The target is an HTH marR-type domain-containing protein from Actinomycetes, possibly just one domain of it.

Target sequence: MSSETPSIAHDGRHSKEAELRRQLGAEVRALQSATDAVDAATAERLGINRTDLHCLDVLTQRDSAAPSELAAALGLTTGSVTAMLDRLARLGYLTREPDPQDRRKSVVRATEETRRGAADLYGPLAEEGAALMARYSLPELELLVDFLRRNRELQERHAERLRERAG

Starting nanobody, numbered sequentially along the chain: QVQLQESGGGLVQSGGSLRLSCAASRNILIFHEMGWYRQAPGNQRELVASITDDGSTNYVDSVKGRFTISRDIAENTVYLQMNSLNPEDTAVYYCKGAADWGRFQLDYWGKGTQVTVSS

A model of the two together, with the target as the first chain:
Amino acid sequence: MSSETPSIAHDGRHSKEAELRRQLGAEVRALQSATDAVDAATAERLGINRTDLHCLDVLTQRDSAAPSELAAALGLTTGSVTAMLDRLARLGYLTREPDPQDRRKSVVRATEETRRGAADLYGPLAEEGAALMARYSLPELELLVDFLRRNRELQERHAERLRERAG
Amino acid sequence: QVQLQESGGGLVQSGGSLRLSCAASRNILIFHEMGWYRQAPGNQRELVASITDDGSTNYVDSVKGRFTISRDIAENTVYLQMNSLNPEDTAVYYCKGAADWGRFQLDYWGKGTQVTVSS
């Protein structure tokens, strides 16, 4: 009927898009803060620091790792990794054994105490996360995966740029 | 918290068959992978078979063609059909589910069920 109505609809769509883009940015920021709070609480409960927590996380994902692999994953020097591994071993969170294929090297593994602690602290979150995903259709899940992957890649590229400038 | 319970183990003659079941107390879609492991006395626990969330399966060479892993999502159950059993298959069989959300890969293990194959 009226051509004036399309103009109003376009303004409302533009305003809604701007609002959603703002909300996405806010949720990304809020999620980062919430994840950091979970990490901090976890580290406190385990009596370790954040880098220690990341080390144990890597070990649960990889079954085991060499100290050099941990240094690379965590951005640490060889000396810092050695000190961290000594501390975590004393706490009972990991073990070190000689590498069967090269006895000058060692293989690091998370202990059963670490795995039980992870399950106790993160099990409820994993279960609730699975329930959360059931609310979405397949196309919606595909969109979420795509957005999260692109955002992760953006962050990784920026972190690399920052490390290169320090160098 | 999700719990896993194995059943179906027992004593069977060489060449026989058994079907192991692993019932989960909650929706198994929490797991991106489920599997069966076994441990004979004096040995490390070893993977036998696994099934990923997309339905893909993997088997250790010694059981290929004899064992089949499958799942029933509606019943929250994973199965291991074991055919042509031999004494080397004697072990405690464990069900495992692996989940990720946030930090840590979380592993959930059943208590195990004994399989004994007599010659």

All structures and binding effects here come from calculation rather than experiment.

Does R103P+L106G+Y108W leave the starting nanobody binding better or worse?

Result: Far worse, by prediction. Originally, the binder's CDR3 residue Arg103 forms salt bridges with target Asp39 and Asp57 and a hydrogen bond with His54. Binder Leu106 rests against target Ala118 and Tyr122, while binder Tyr108 only grazes the surface. The variant cannot be placed reliably, plausibly because proline and glycine remove both charge and nonpolar bulk. The start remains the working design.

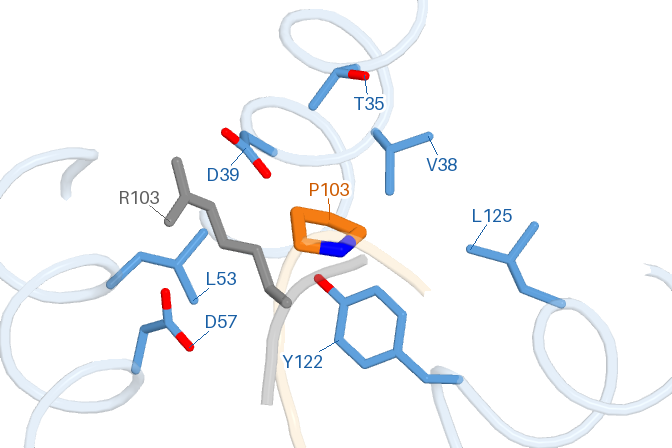
R103P, with the old side chain in gray, the new one in orange, and target residues including Asp39, Asp57 and Tyr122 in blue. Throughout, dashed lines are the polar contacts of just the one model drawn; the text goes by what most predictions agree on, which may be fewer bonds.

Would you keep or drop a design carrying W101L+R103S+L106F?

Result: Drop it; predicted binding suffers greatly. The binder's Trp101, also in CDR3, lies across target Leu125, Ala126, Gly129 and Met133. Leucine offers that patch less surface, serine cannot reproduce Arg103's salt bridges, and phenylalanine needs more room than Leu106. No dependable binding arrangement emerges, and any of these could contribute.

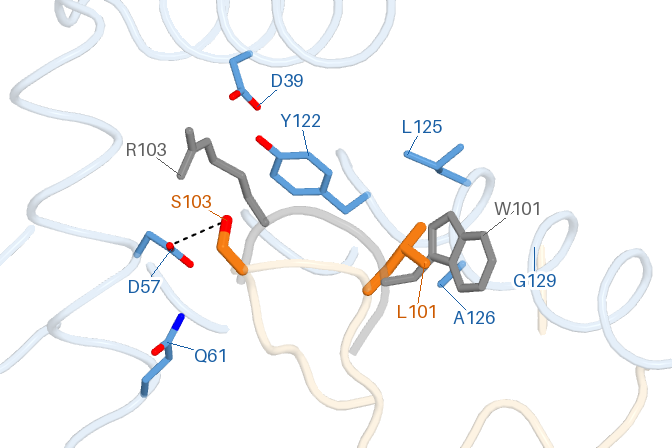
R103S and W101L, with target Asp39, Asp57, Leu125 and Ala126.

What would you expect from R103Q+F104L+Q105G?

Result: Expect much weaker binding. The binder's Phe104 nestles among target Leu53, Leu56, Asp57, Thr60, Ala118 and Tyr122, with its backbone hydrogen-bonded to Asp57. Its neighbor Gln105 meets target Thr60 and Gln61. Shrinking both while neutralizing Arg103 probably strips the loop of its grip, though the modelled complex is too uncertain to show how.

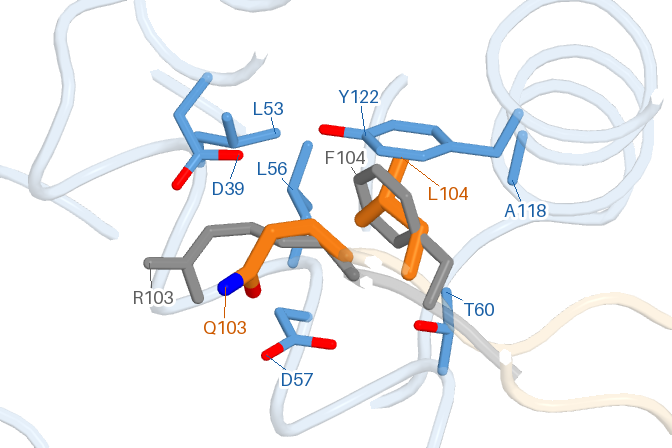
F104L and R103Q, with target Asp39, Leu53, Leu56, Asp57 and Tyr122.

Is binding better or worse with I30R+R103N+F104Y?

Result: Far worse in the model, which finds no convincing fit. The binder's Ile30, in CDR1, sits against target Ala126, Glu127 and Ala130. Arginine might suit the glutamate but is a poor partner for the alanines. Tyrosine also brings a hydroxyl into Phe104's largely nonpolar site, and position 103 loses its charge, so the blame cannot be assigned.

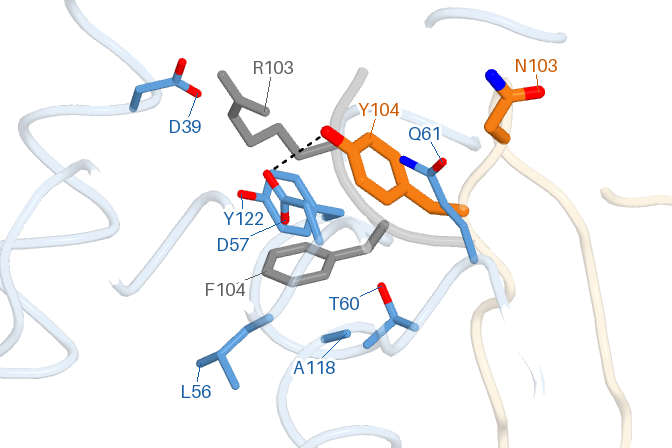
F104Y and R103N, with target Asp39, Leu56, Asp57 and Tyr122.

Would you keep R103G+L106Q or drop it?

Result: Drop it; computed binding falls sharply, and the binder's placement becomes uncertain. Glycine has no side chain to offer the target's aspartates, and glutamine puts a polar group where leucine met target Ala118 and Tyr122. Every design so far has removed Arg103, which suggests it matters, although it has never been changed alone.

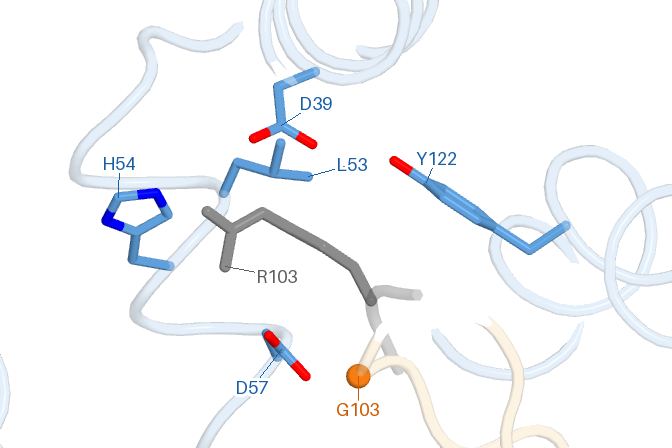
R103G laid onto the earlier design's pose, with target Asp39, His54, Asp57 and Tyr122.

What should happen if the binder receives I30F+Q105Y?

Result: Expect stronger binding. The binder's Phe30 meets the same target residues as isoleucine, Ala126, Glu127 and Ala130. Its Tyr105 keeps the backbone hydrogen bond to target Thr60 and the contact with Gln61, and now also leans against Thr60. Elsewhere, binder Trp101 trades target Leu125 and Gly129 for Ala130, and Arg103 sits less snugly against Asp39. Broad rings may cover these helical surfaces better, though neither replacement can be credited alone. This becomes the working design.

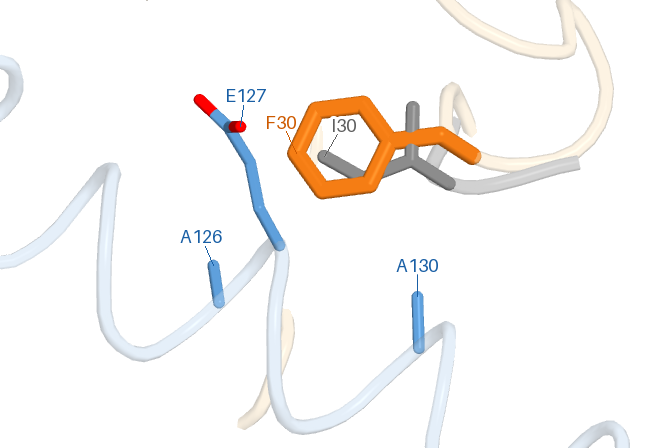
I30F, with target Ala126, Glu127 and Ala130.

Does W101F+G102Q leave binding better or worse than in the working design?

Result: Neither; predicted binding looks about equal. The binder's Trp101 touched target Ala126, Ala130 and Met133, whereas Phe101 touches Leu125, Ala126 and Gly129. Binder Gln102 brushes target Leu125, where glycine had no lasting contact. The smaller ring seems to exchange one part of the nonpolar patch for another. The pair is not adopted.

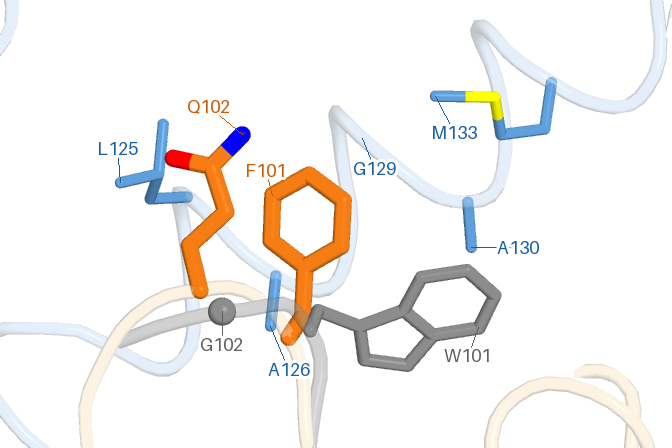
W101F and G102Q, with target Leu125, Ala126, Gly129, Ala130 and Met133.

Would you keep or drop H32F+W101F+G102Q?

Result: Keep it; predicted binding improves. The binder's Phe101 now reaches target Met133 as well as Leu125, Ala126 and Gly129. Its Gln102 lightly meets target Thr35 and Leu125, and its Arg103 settles against Asp39 again. Only H32F separates this from the previous design, so it makes the difference in this setting. Yet neither histidine nor phenylalanine at that CDR1 position holds a contact with the target, suggesting an indirect effect, perhaps on loop shape. All three replacements enter the working design.

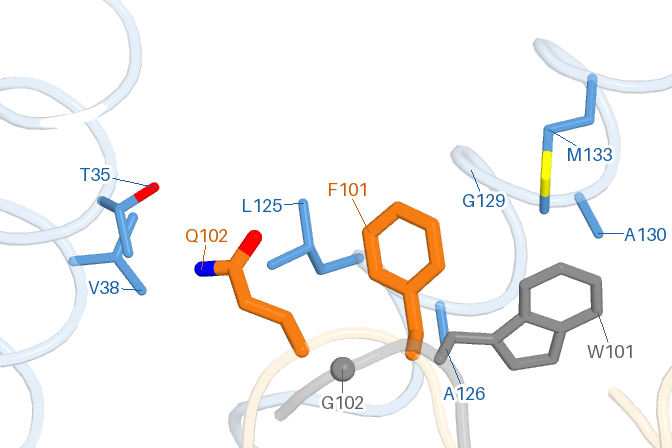
W101F and G102Q, with target Thr35, Leu125, Ala126, Gly129 and Met133.

What would you expect if Y105N+Y108R were applied next?

Result: Expect much weaker binding. The binder's Asn105 retains tyrosine's contacts with target Thr60 and Gln61, while position 108 moves from grazing target Gly123 and Glu127 to grazing Ala119. The clearer losses lie elsewhere: the binder's framework residue Val2 gives up its contact and backbone hydrogen bond with target Glu127, and its Phe30 leaves Ala130. That edge of the interface may have loosened. The working design stands.

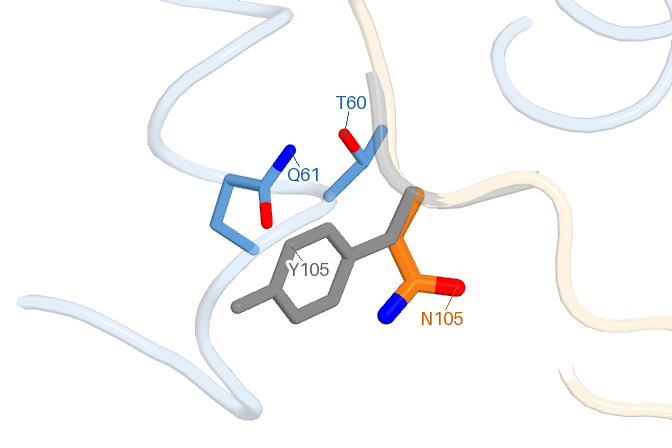
Y105N, with target Thr60 and Gln61.

With F101L+R103H+Y108R, does the nanobody hold the target better or worse than the working design does?

Result: Far worse, as computed. The binder's Leu101 holds only target Ala126 from the patch that phenylalanine covered. Its His103 touches target Thr35, Val38, Tyr122 and Leu125, but offers Asp39 a hydrogen bond in place of a salt bridge. Binder Arg108 meets target Ala119 and comes near Arg116, where the like charges probably repel. Binder Phe104 also loses its backbone hydrogen bond to target Asp57. None of these replacements is kept.

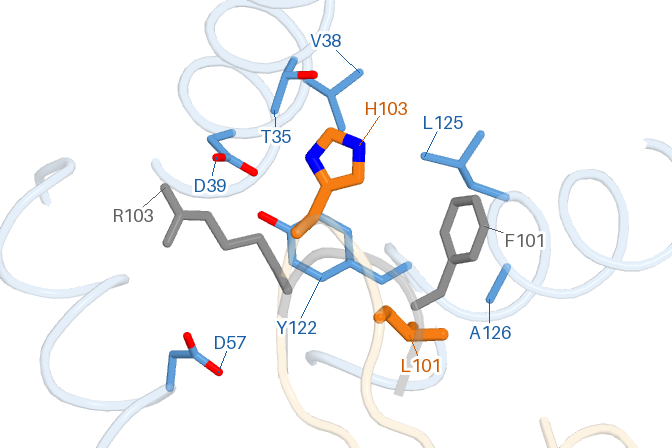
R103H and F101L, with target Thr35, Val38, Asp39, Tyr122 and Ala126.

Is R26D+A98K+Y105F one to keep or to drop?

Result: Keep it; modelled binding improves. In CDR1, the binder's Asp26 gives up Arg26's salt bridge to target Glu127, while binder Tyr108 gains a hydrogen bond to that same glutamate. Position 98 of the binder has no persistent target contact as alanine or lysine. Its Phe105 preserves the contacts with target Thr60 and Gln61, so the tyrosine hydroxyl appears dispensable. The new hydrogen bond may help, but the contacts do not fully explain the gain. This is now the working design.

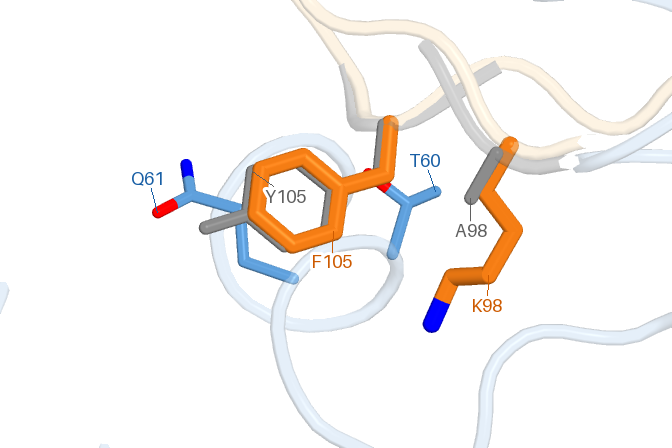
Y105F and A98K, with target Thr60 and Gln61.

What would you anticipate from F30Y+F104G+F105M?

Result: Expect far weaker binding. The binder's Tyr30 keeps phenylalanine's target partners. Its Gly104, however, loses all of Phe104's contacts, including the backbone hydrogen bond to target Asp57, and merely skims Gln61. Binder Met105 loses its own hydrogen bond and scarcely reaches target Thr60. Removing the neighboring rings is the likeliest cause, and the design is set aside.

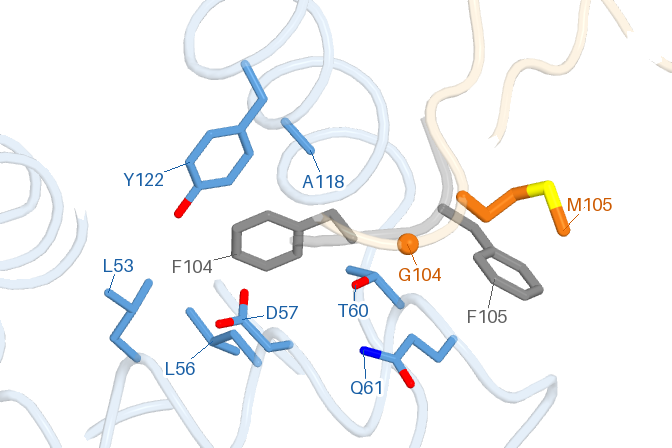
F104G and F105M, with target Leu53, Leu56, Asp57, Thr60 and Tyr122.

Does F104V+F105L leave the binder holding the target better or worse?

Result: Far worse, by prediction. The binder's Val104 retains only target Tyr122, and its Leu105 still meets Thr60 and Gln61, but both backbone hydrogen bonds disappear. The loop seems to shift: binder Arg103 and Leu106 find new contacts with target Gln61 and Ala119, respectively, while binder Phe101 leaves Met133, Arg103 leaves Tyr122, and Asp107 loses a salt bridge to target Arg115. Being nonpolar is apparently not enough here; size and shape probably count too. The working design is unchanged.

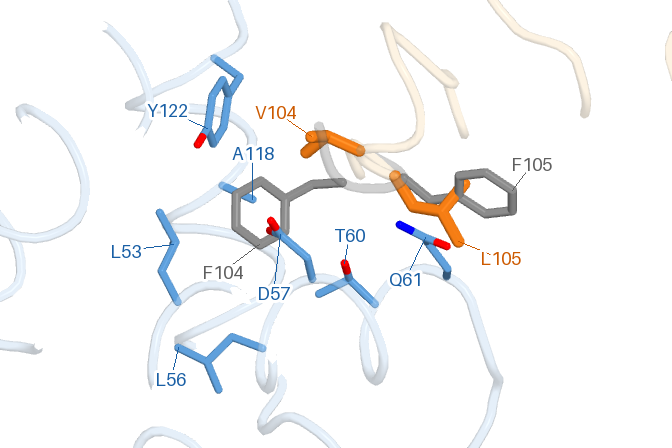
F104V and F105L, with target Leu53, Leu56, Thr60, Gln61 and Tyr122.

Would you keep or drop F104R+F105T+L106Y?

Result: Drop it; predicted binding suffers badly, and no trustworthy complex is found. Arginine brings a charge to the mostly nonpolar site of the binder's Phe104, threonine offers less surface than Phe105, and tyrosine may crowd the space Leu106 occupies beside target Ala118 and Tyr122. These explanations remain chemical inferences.

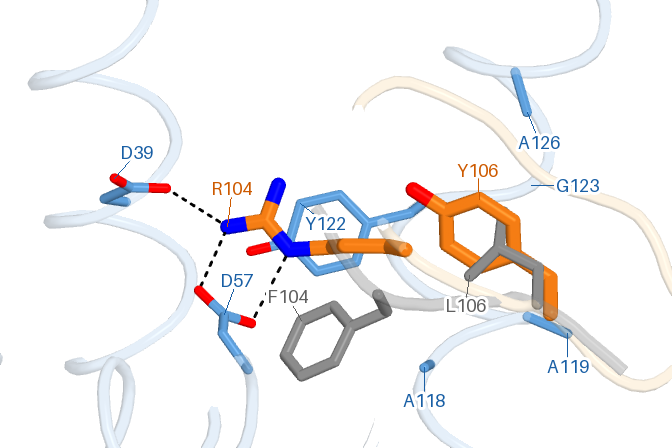
F104R and L106Y, with target Asp57, Ala118, Ala119 and Tyr122.

What would you expect from R103N+F105S+D107E?

Result: Expect weaker binding. The binder's Asn103 still touches target Tyr122 but loses the salt bridges to Asp39 and Asp57. Its Ser105 preserves the contacts with target Thr60 and Gln61, and its Glu107 maintains the salt bridge to Arg115. The missing positive charge is the most visible explanation, although the smaller side chain at 105 may contribute. These replacements are not carried forward.

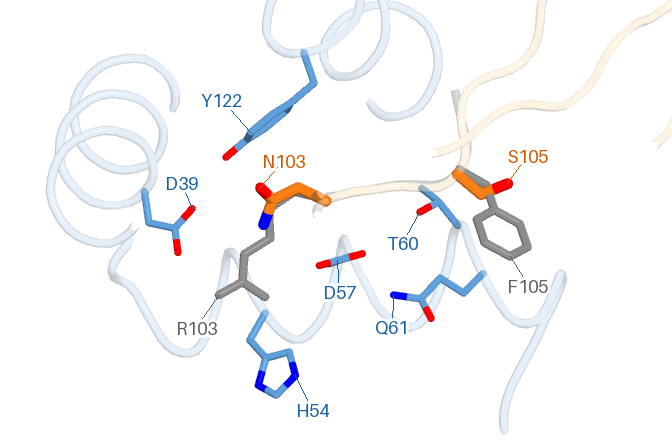
R103N and F105S, with target Asp39, Asp57, Thr60, Gln61 and Tyr122.

Is binding better or worse with F30V+F101L+R103E?

Result: Far worse in the prediction, with no reliable placement on the target. Glutamate puts a negative charge where the binder's Arg103 paired with target Asp39 and Asp57, which probably causes repulsion. Valine and leucine also remove the rings that covered the helix around target Ala126. The working design stays as it is.

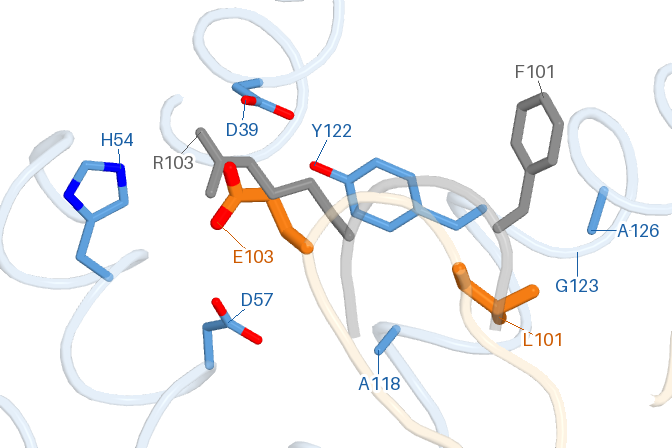
R103E and F101L, with target Asp39, Asp57, Tyr122 and Ala126.

The best design overall carries R26D+I30F+H32F+A98K+W101F+G102Q+Q105F. It is predicted to bind far better than the start, with a confidently modelled interface.

Final sequence: QVQLQESGGGLVQSGGSLRLSCAASDNILFFFEMGWYRQAPGNQRELVASITDDGSTNYVDSVKGRFTISRDIAENTVYLQMNSLNPEDTAVYYCKGKADFQRFFLDYWGKGTQVTVSS

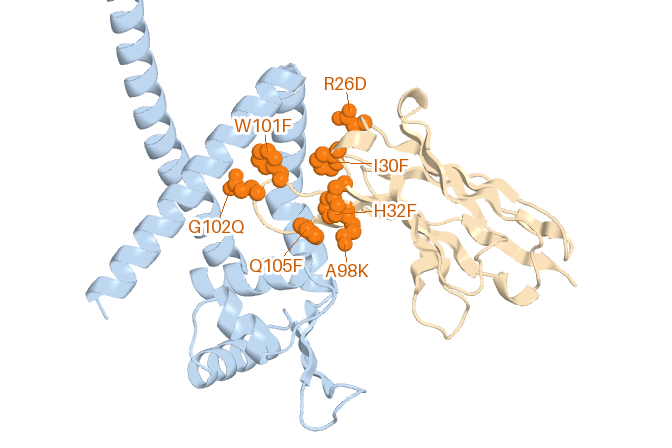
The whole final complex, with the target pale blue, the binder pale orange, and side chains that differ from the start as orange spheres.

What does this target want from a binder?

The predictions favor a CDR3 that combines a well-placed positive charge with aromatic bulk. Binder Arg103 pairs with target Asp39 and Asp57, while binder Phe104 fills the site lined by target Leu53, Leu56, Thr60, Ala118 and Tyr122. Every design replacing either fares worse, though always with other replacements present.

Around that core, the predictions favor rings at binder positions 30 and 101 against the target helix running from Leu125 to Met133, and at 105 against target Thr60 and Gln61. They also favor retaining binder Leu106 beside target Ala118 and Tyr122, an acidic side chain at 107 facing target Arg115, and hydrogen bonds from binder Tyr108 and the Val2 backbone to target Glu127. Binder Phe32 appears to help without direct contact.

The modelled outcomes argue against neutralizing or reversing the charge at binder position 103, shrinking or adding polarity at 104, putting leucine in place of the ring at 101, and placing arginine at 108, where it can approach the target's Arg116.